The target is N-acetylmuramoyl-L-alanine amidase from Corynebacterium.

Target sequence: MKDWFTLEPDLVHLTRKHFTPGRGGRQIRHVTLHHMAMVGGVKECVRVWQDRPASAHYCIDRDGVIGQAVWDADTAWANANQRSNQETIAIEHSNSGGAAQDWPISEKTLEAGAHLVAAICRYYKLGRPVSGQNVRFHSIESGGMTGCPHHLRPGGKYHDAYIARAQYWYDAMAKPQPEEKGITMFGPEQVGALDEAKRYSRDTNAQLTGSGELGKYPGWPQLGGRTVVDALAVIGEKLGIDGFKDTKGVR

Starting minibinder: MKKYSEKAEKAFEQVMKNYEKARANGFDVTEADVMSPIQYMFYELGLAGPDDEETVEELYELIEEYFNS

Folding the sequences together gives this model.
Amino acid sequence: MKDWFTLEPDLVHLTRKHFTPGRGGRQIRHVTLHHMAMVGGVKECVRVWQDRPASAHYCIDRDGVIGQAVWDADTAWANANQRSNQETIAIEHSNSGGAAQDWPISEKTLEAGAHLVAAICRYYKLGRPVSGQNVRFHSIESGGMTGCPHHLRPGGKYHDAYIARAQYWYDAMAKPQPEEKGITMFGPEQVGALDEAKRYSRDTNAQLTGSGELGKYPGWPQLGGRTVVDALAVIGEKLGIDGFKDTKGVR
Amino acid sequence: MKKYSEKAEKAFEQVMKNYEKARANGFDVTEADVMSPIQYMFYELGLAGPDDEETVEELYELIEEYFNS
Repeated sequence: MKDWFTLEPDLVHLTRKHFTPGRGGRQIRHVTLHHMAMVGGVKECVRVWQDRPASAHYCIDRDGVIGQAVWDADTAWANANQRSNQETIAIEHSNSGGAAQDWPISEKTLEAGAHLVAAICRYYKLGRPVSGQNVRFHSIESGGMTGCPHHLRPGGKYHDAYIARAQYWYDAMAKPQPEEKGITMFGPEQVGALDEAKRYSRDTNAQLTGSGELGKYPGWPQLGGRTVVDALAVIGEKLGIDGFKDTKGVR
Repeated sequence: MKKYSEKAEKAFEQVMKNYEKARANGFDVTEADVMSPIQYMFYELGLAGPDDEETVEELYELIEEYFNS
């Protein structure tokens, strides 16, 4: 994870299939744990999901590297339960071996997953991680359609340690941060809307200036290396409109 | 007659057993809801994960035939 407080993953590798834009007007209410039943990361998961009607938001490889496959604002096809899918962030945990080793999950994967659960619970204000409430399991959410995540679900050999580590990280993340006044008033819907507005603002800036980067004004080749503002200034000057001046290259 | 491997047919029987269990628990289970968890079921299906790709493709075909019959 590059940033635990803003949920910036180690890498982004979005699936193009088998997710739904938006959440049907529902809010994020919980996190759902999954095992991959393979050794891999986000790229391997997305490759599989090209041909299978499934997805998750985050994929954690055997080394604890966190990739994002579906935006938090969107519905992953994770739980075989549409309402659950619309309300969850789904996390895939790589196995570190196969059937011969009883499908182990590495300590690095378990630690990264528990930390991510805590970070999501903080970011979306879901409260302290509680097994069966804001931390859920594919097997239970699907009504028994699957045994996933066998070792992470209640009664599994990793379950109690995983929940304890998620609670540890949640409590540790309560330490003071530089706090902006508006952040504590935002819920998950408002945070998602703010991120989308930021992306659209960047695109709008690129149309006007030729760059999505703040403070850069390269312009467009089809405008003679001018921004939209500078192009309008040239047009107005050629038309003889008072106060219009081409200042490109003057100041 | 034998269109699918014995491994795929056994996996399909387990998938259908789980499908019936989810429906008995009151879940509205669609064909998509049956197919989406297959990757995560390798533990209980006795599959070796992605290395069983041919068996998994057969399993998807069996599910499609069931819902389209």

Every structure here, and every gain, loss or tie, is a computed estimate rather than a measurement.

What does P50L do in the loop after the binder's second helix?

Prediction: It scores below the starting design. Pro50 rests against the target's Met38, while the leucine variant cannot be placed reliably. Proline's rigid ring may help shape the loop. The start remains the working design.

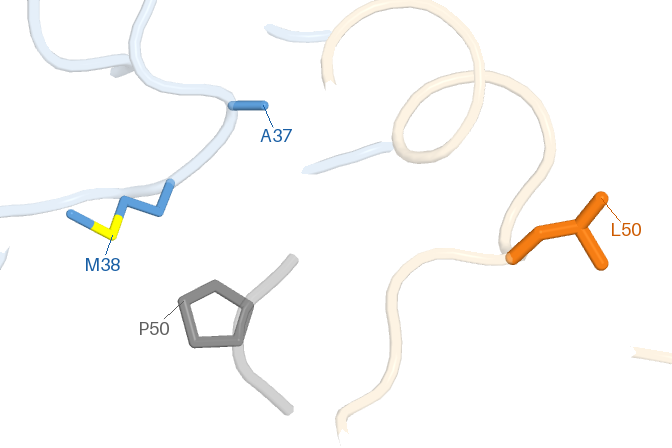
P50L laid onto the earlier design's pose, with the old side chain gray, the new one orange and target residues Ala37 and Met38 blue. In every panel, a dashed line is a polar contact in that particular model; some don't hold up in repeat predictions, and the text doesn't count them.

How does N18R fare in the first helix?

Prediction: This replacement scores far below the working design. Asn18 lies against the target's Met145 and hydrogen-bonds to its backbone. The variant has no dependable pose, but arginine is plausibly too long to reproduce that close polar fit.

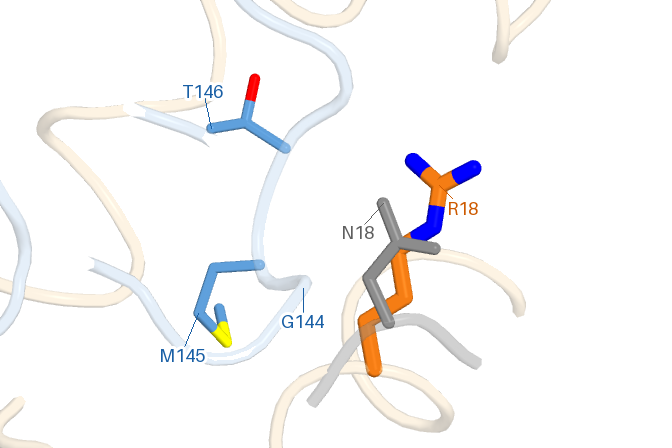
N18R beside target residues Gly144, Met145 and Thr146.

What about A22K, one turn along the same helix?

Prediction: Lysine scores far below alanine. Ala22 only grazes the target's Ser142, Gly143 and Met145, and the variant's placement is uncertain. A light contact need not mean spare room, and a long, charged side chain may have nowhere to go.

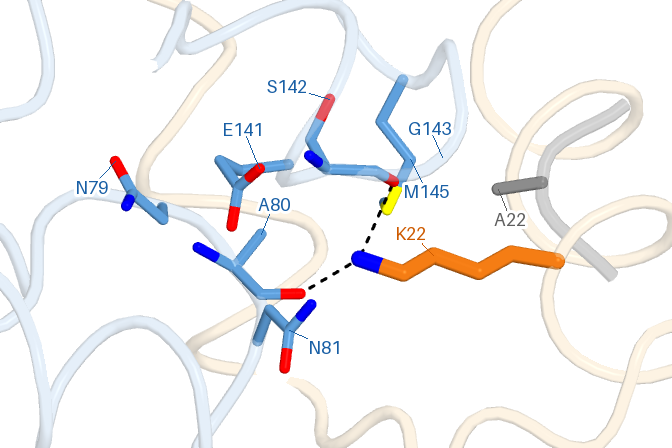
A22K with nearby target residues, including Ser142, Gly143 and Met145.

And A22V at the same position?

Prediction: It scores below the working design, again without a trustworthy pose. Valine is uncharged, so size is the likelier common problem beside the target's Gly143, although its branched side chain also suits a helix less well. Ala22 stays.

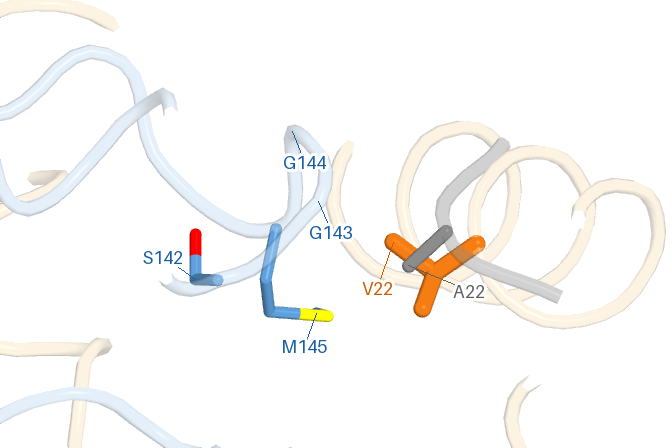
A22V next to the target stretch from Ser142 to Met145.

What happens with P37V in the second helix?

Prediction: The variant scores above the working design and takes its place. Pro37 contacts the target's Ala80 and Thr146, whereas Val37 sits against Met145 and Thr146. Valine probably offers a good nonpolar fit to this target loop, and it restores the backbone NH that proline lacks, which may steady the helix.

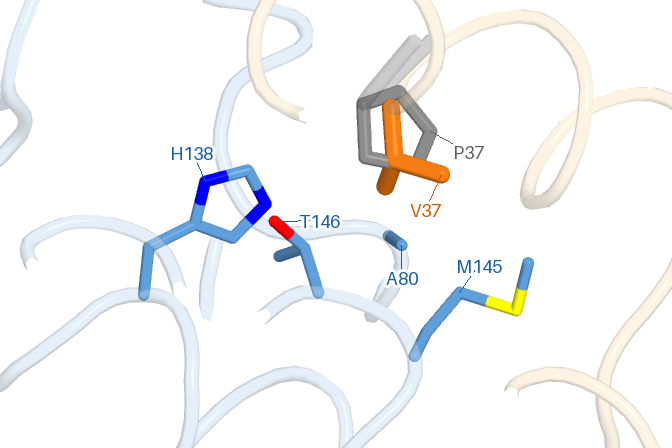
P37V among target residues Ala80, His138, Met145 and Thr146.

How does D33E, earlier in that helix, compare?

Prediction: Glutamate scores below aspartate, so Asp33 is kept. Both carry the same charge and both lean on the target's Ala80, so the contacts do not explain the difference.

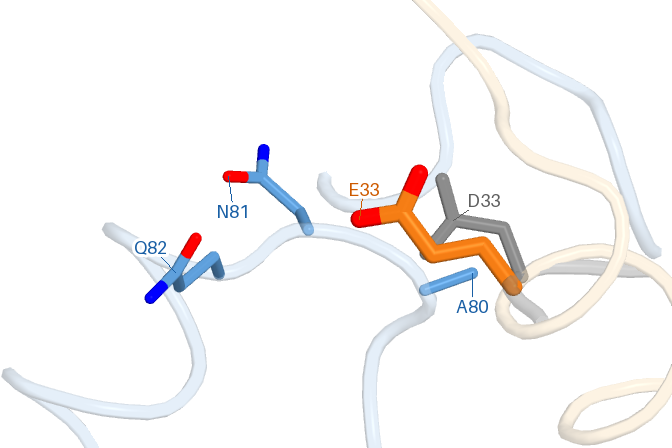
D33E near target residues Ala80, Asn81 and Gln82.

What comes of Y19I+S36Y, which alters the first and second helices together?

Prediction: The pair scores far below the working design and yields no reliable complex. Tyr19 normally lies against the target's Met145, while Ser36 just brushes the target's Pro53, Ala54 and Ala80. Losing an aromatic contact could hurt, as could crowding a ring into serine's space, but this trial cannot separate the two.

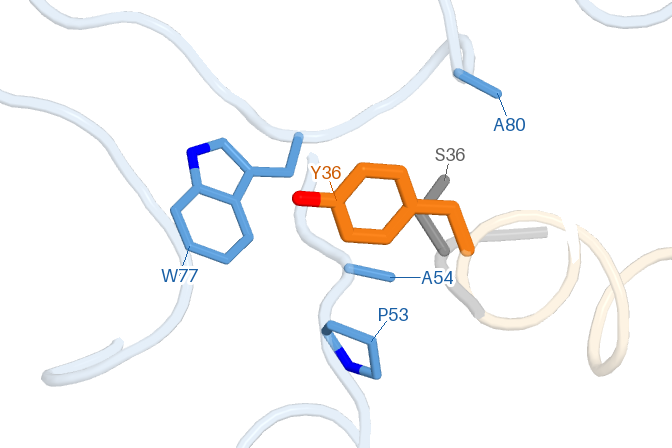
S36Y with target residues Pro53, Ala54, Trp77 and Ala80.

Back in the second helix, what does V37K do?

Prediction: It scores far below the working design. Lys37 gives up valine's contacts with the target's Met145 and Thr146, instead touching Ala80 and His138 and hydrogen-bonding to His138 and the Ala78 backbone. The binder's Met35 also loses contact with the target's Pro53. The new bonds probably cannot repay the lost packing and the cost of partly burying a charge.

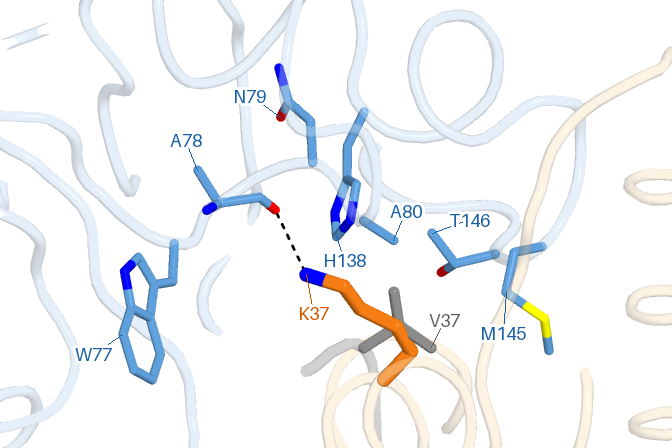
V37K among target residues including Ala78, Ala80, His138, Met145 and Thr146.

What is the effect of F27S, in the loop between the first two helices?

Prediction: Serine scores below phenylalanine. The Phe27 ring covers the target's Ser142 and Gly143, while Ser27 hardly reaches Gly143. Glycine leaves the backbone exposed, and a broad, flat ring seems better suited to that surface.

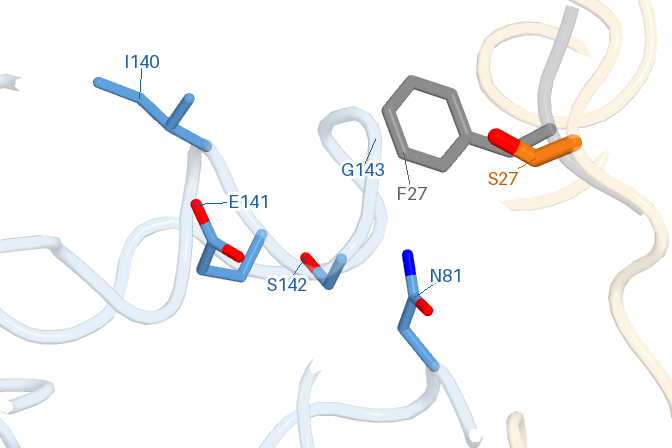
F27S beside target residues including Ser142 and Gly143.

How does V37Q turn out in the second helix?

Prediction: This variant scores below the working design. Gln37 hydrogen-bonds to the target's His138 and Ala78 backbone and contacts Ala80, His138 and Met145, but not Thr146. Elsewhere, the binder's Tyr40 gains a backbone hydrogen bond to target Thr146, and its Met35 leaves target Pro53. Together with lysine, this suggests that compact nonpolar packing matters more here than added hydrogen bonds. Val37 stays.

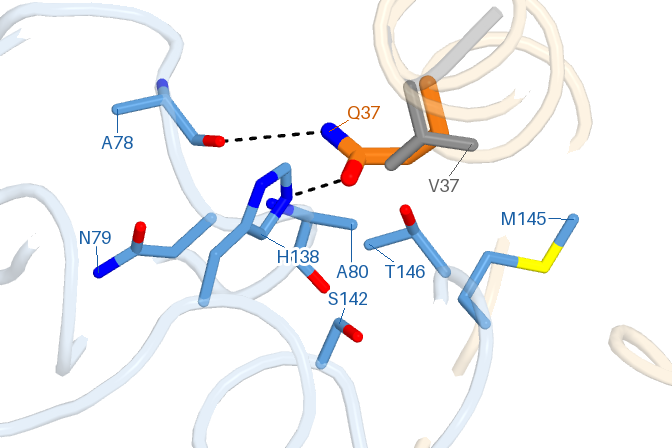
V37Q with target residues including Ala78, Ala80, His138 and Met145.

What about E44P, toward the end of the second helix?

Prediction: Proline scores below glutamate. Glu44 hydrogen-bonds to the target's Thr146 and the backbone of Gly147, whereas Pro44 makes no lasting contact. The binder's Tyr43 also loses touch with the target's His35. The missing bonds are a likely cause, and proline may distort the helix as well.

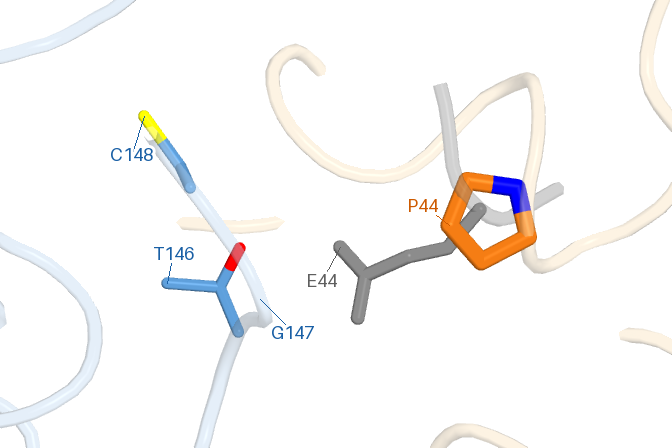
E44P near target residues Thr146, Gly147 and Cys148.

Where does D33Y, in the same helix, land?

Prediction: It scores far below the working design. Asp33 sits against the target's Ala80, and no convincing pose emerges with tyrosine. Both replacements tried here are larger than aspartate and the bulkier one fares worse, which hints at a preference for a short side chain.

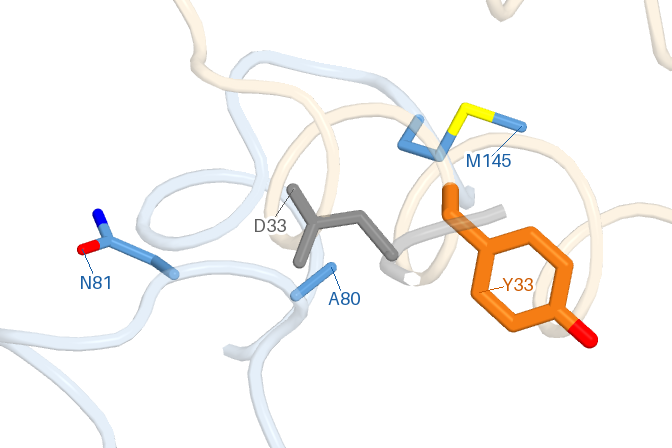
D33Y laid onto the earlier design's pose, with target residues Ala80, Asn81 and Met145.

What does Q39W+Y40S do in the middle of the second helix?

Prediction: The pair scores far above the working design, and both replacements are carried forward. Gln39 hydrogen-bonds to the target's Trp49, while Trp39 lies against Val48 and bonds to the backbone of Met36. Tyr40 contacts the target's His34, Glu92, His138 and Cys148, with a hydrogen bond to Glu92. The smaller Ser40 keeps the Cys148 contact and hydrogen-bonds to the target's Thr146 and, through its own backbone, His35.

Tryptophan may supply a broader nonpolar surface while serine eases a tight fit. Neither is tested alone, so the credit belongs to the pair.

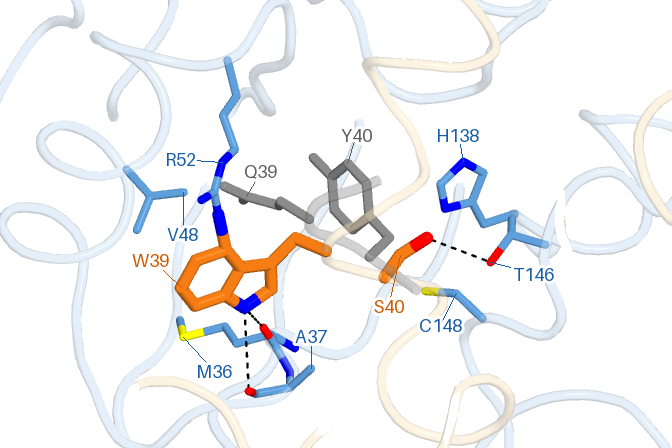
Q39W+Y40S among target residues including Met36, Val48, His138, Thr146 and Cys148.

How does N25L fare at the end of the first helix?

Prediction: It scores about level with the working design and is not adopted. Asn25 hydrogen-bonds to the backbone of the target's Gly143, which Leu25 only skims. Meanwhile the binder's Val29 gains contact with the target's Met145. Either these changes offset each other or the bond contributes little.

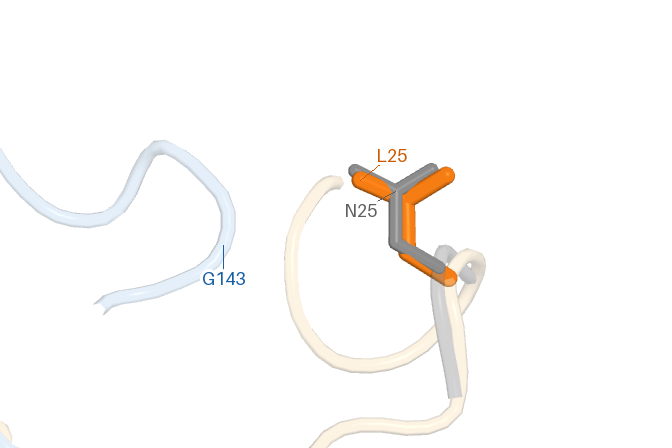
N25L beside target residue Gly143.

What follows from Y43L in the second helix?

Prediction: The two versions score about the same, and Tyr43 stays. Leucine keeps tyrosine's contacts with the target's His35, Ala37 and Trp103, but loses the His150 contact and a hydrogen bond to Asn95. The shared packing appears to be what counts.

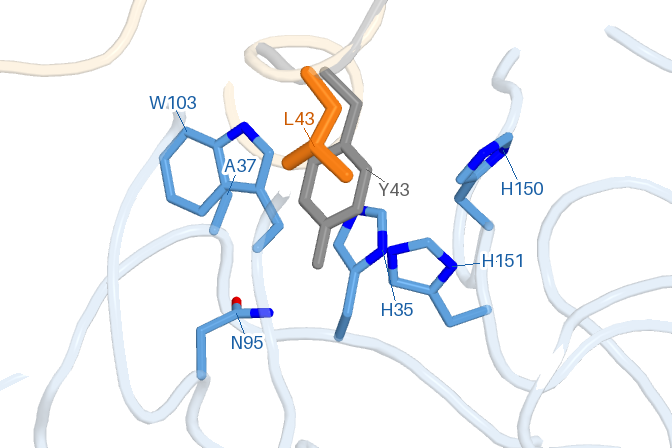
Y43L with target residues including His35, Ala37, Asn95, Trp103 and His150.

And F42E, one position earlier?

Prediction: Glutamate scores above phenylalanine and joins the working design. Phe42 makes only glancing contact with the target's Ala37, whereas Glu42 forms a salt bridge with the target's Arg52. Trading an underused ring for a complementary charge plausibly explains the gain, though other contacts shift too.

The binder's Ser36 gains a hydrogen bond to the backbone of target Pro53, and its Val37 and Trp39 pick up target Ala80 and Trp49, respectively. The binder also loses Met35's contact with target Pro53, along with the bonds from Asn25 and Trp39 to the target backbone.

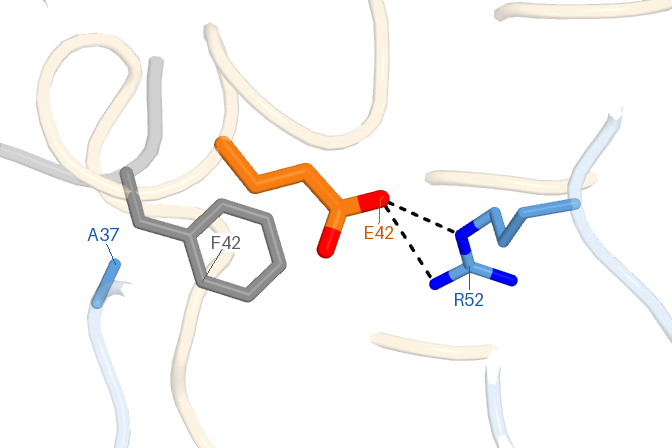
F42E with target residues Ala37 and Arg52.

The best design overall carries P37V+Q39W+Y40S+F42E. It scores far above the start, and its interface is predicted with confidence.

Final sequence: MKKYSEKAEKAFEQVMKNYEKARANGFDVTEADVMSVIWSMEYELGLAGPDDEETVEELYELIEEYFNS

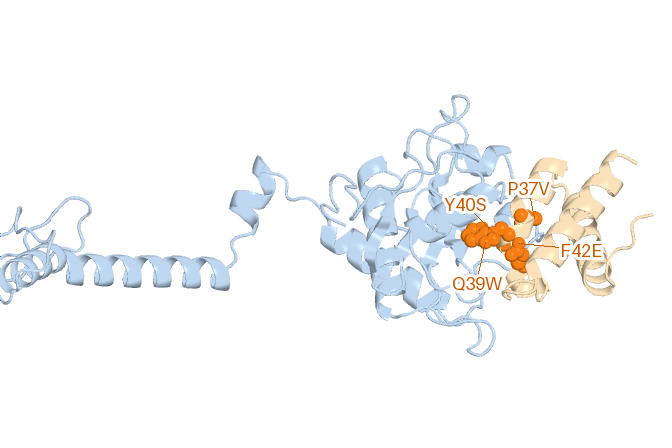
The final complex, with the target pale blue, the binder pale orange and the side chains that differ from the start as orange spheres.

So what does this target want from a binder? The predictions favor a close fit around the target loop from Gly143 to Gly147, especially Met145 and Thr146. On the binder, that means a compact nonpolar valine at 37, a small alanine at 22 and an aromatic ring at 27, with Asn18 and Glu44 hydrogen-bonding to the loop's backbone. The binder's Tyr19 and Met41 add packing on target Met145, though neither is tested alone.

Along the rest of the binder's second helix, the predictions favor a short aspartate at 33 and an acidic side chain at 42, facing target Arg52. They also favor a large Trp39 paired with a small, polar Ser40. In the final model the tryptophan lies against the target's Val48, Trp49, Arg52 and Glu92, and the serine bonds to its His138 and Thr146. There is more freedom at binder positions 25 and 43, where leucine does about as well as the original residue.

The modelled results argue against larger side chains at binder positions 18, 22 and 33, long polar or charged ones at 37, serine at 27, proline at 44, leucine in place of Pro50, and the combination Y19I+S36Y.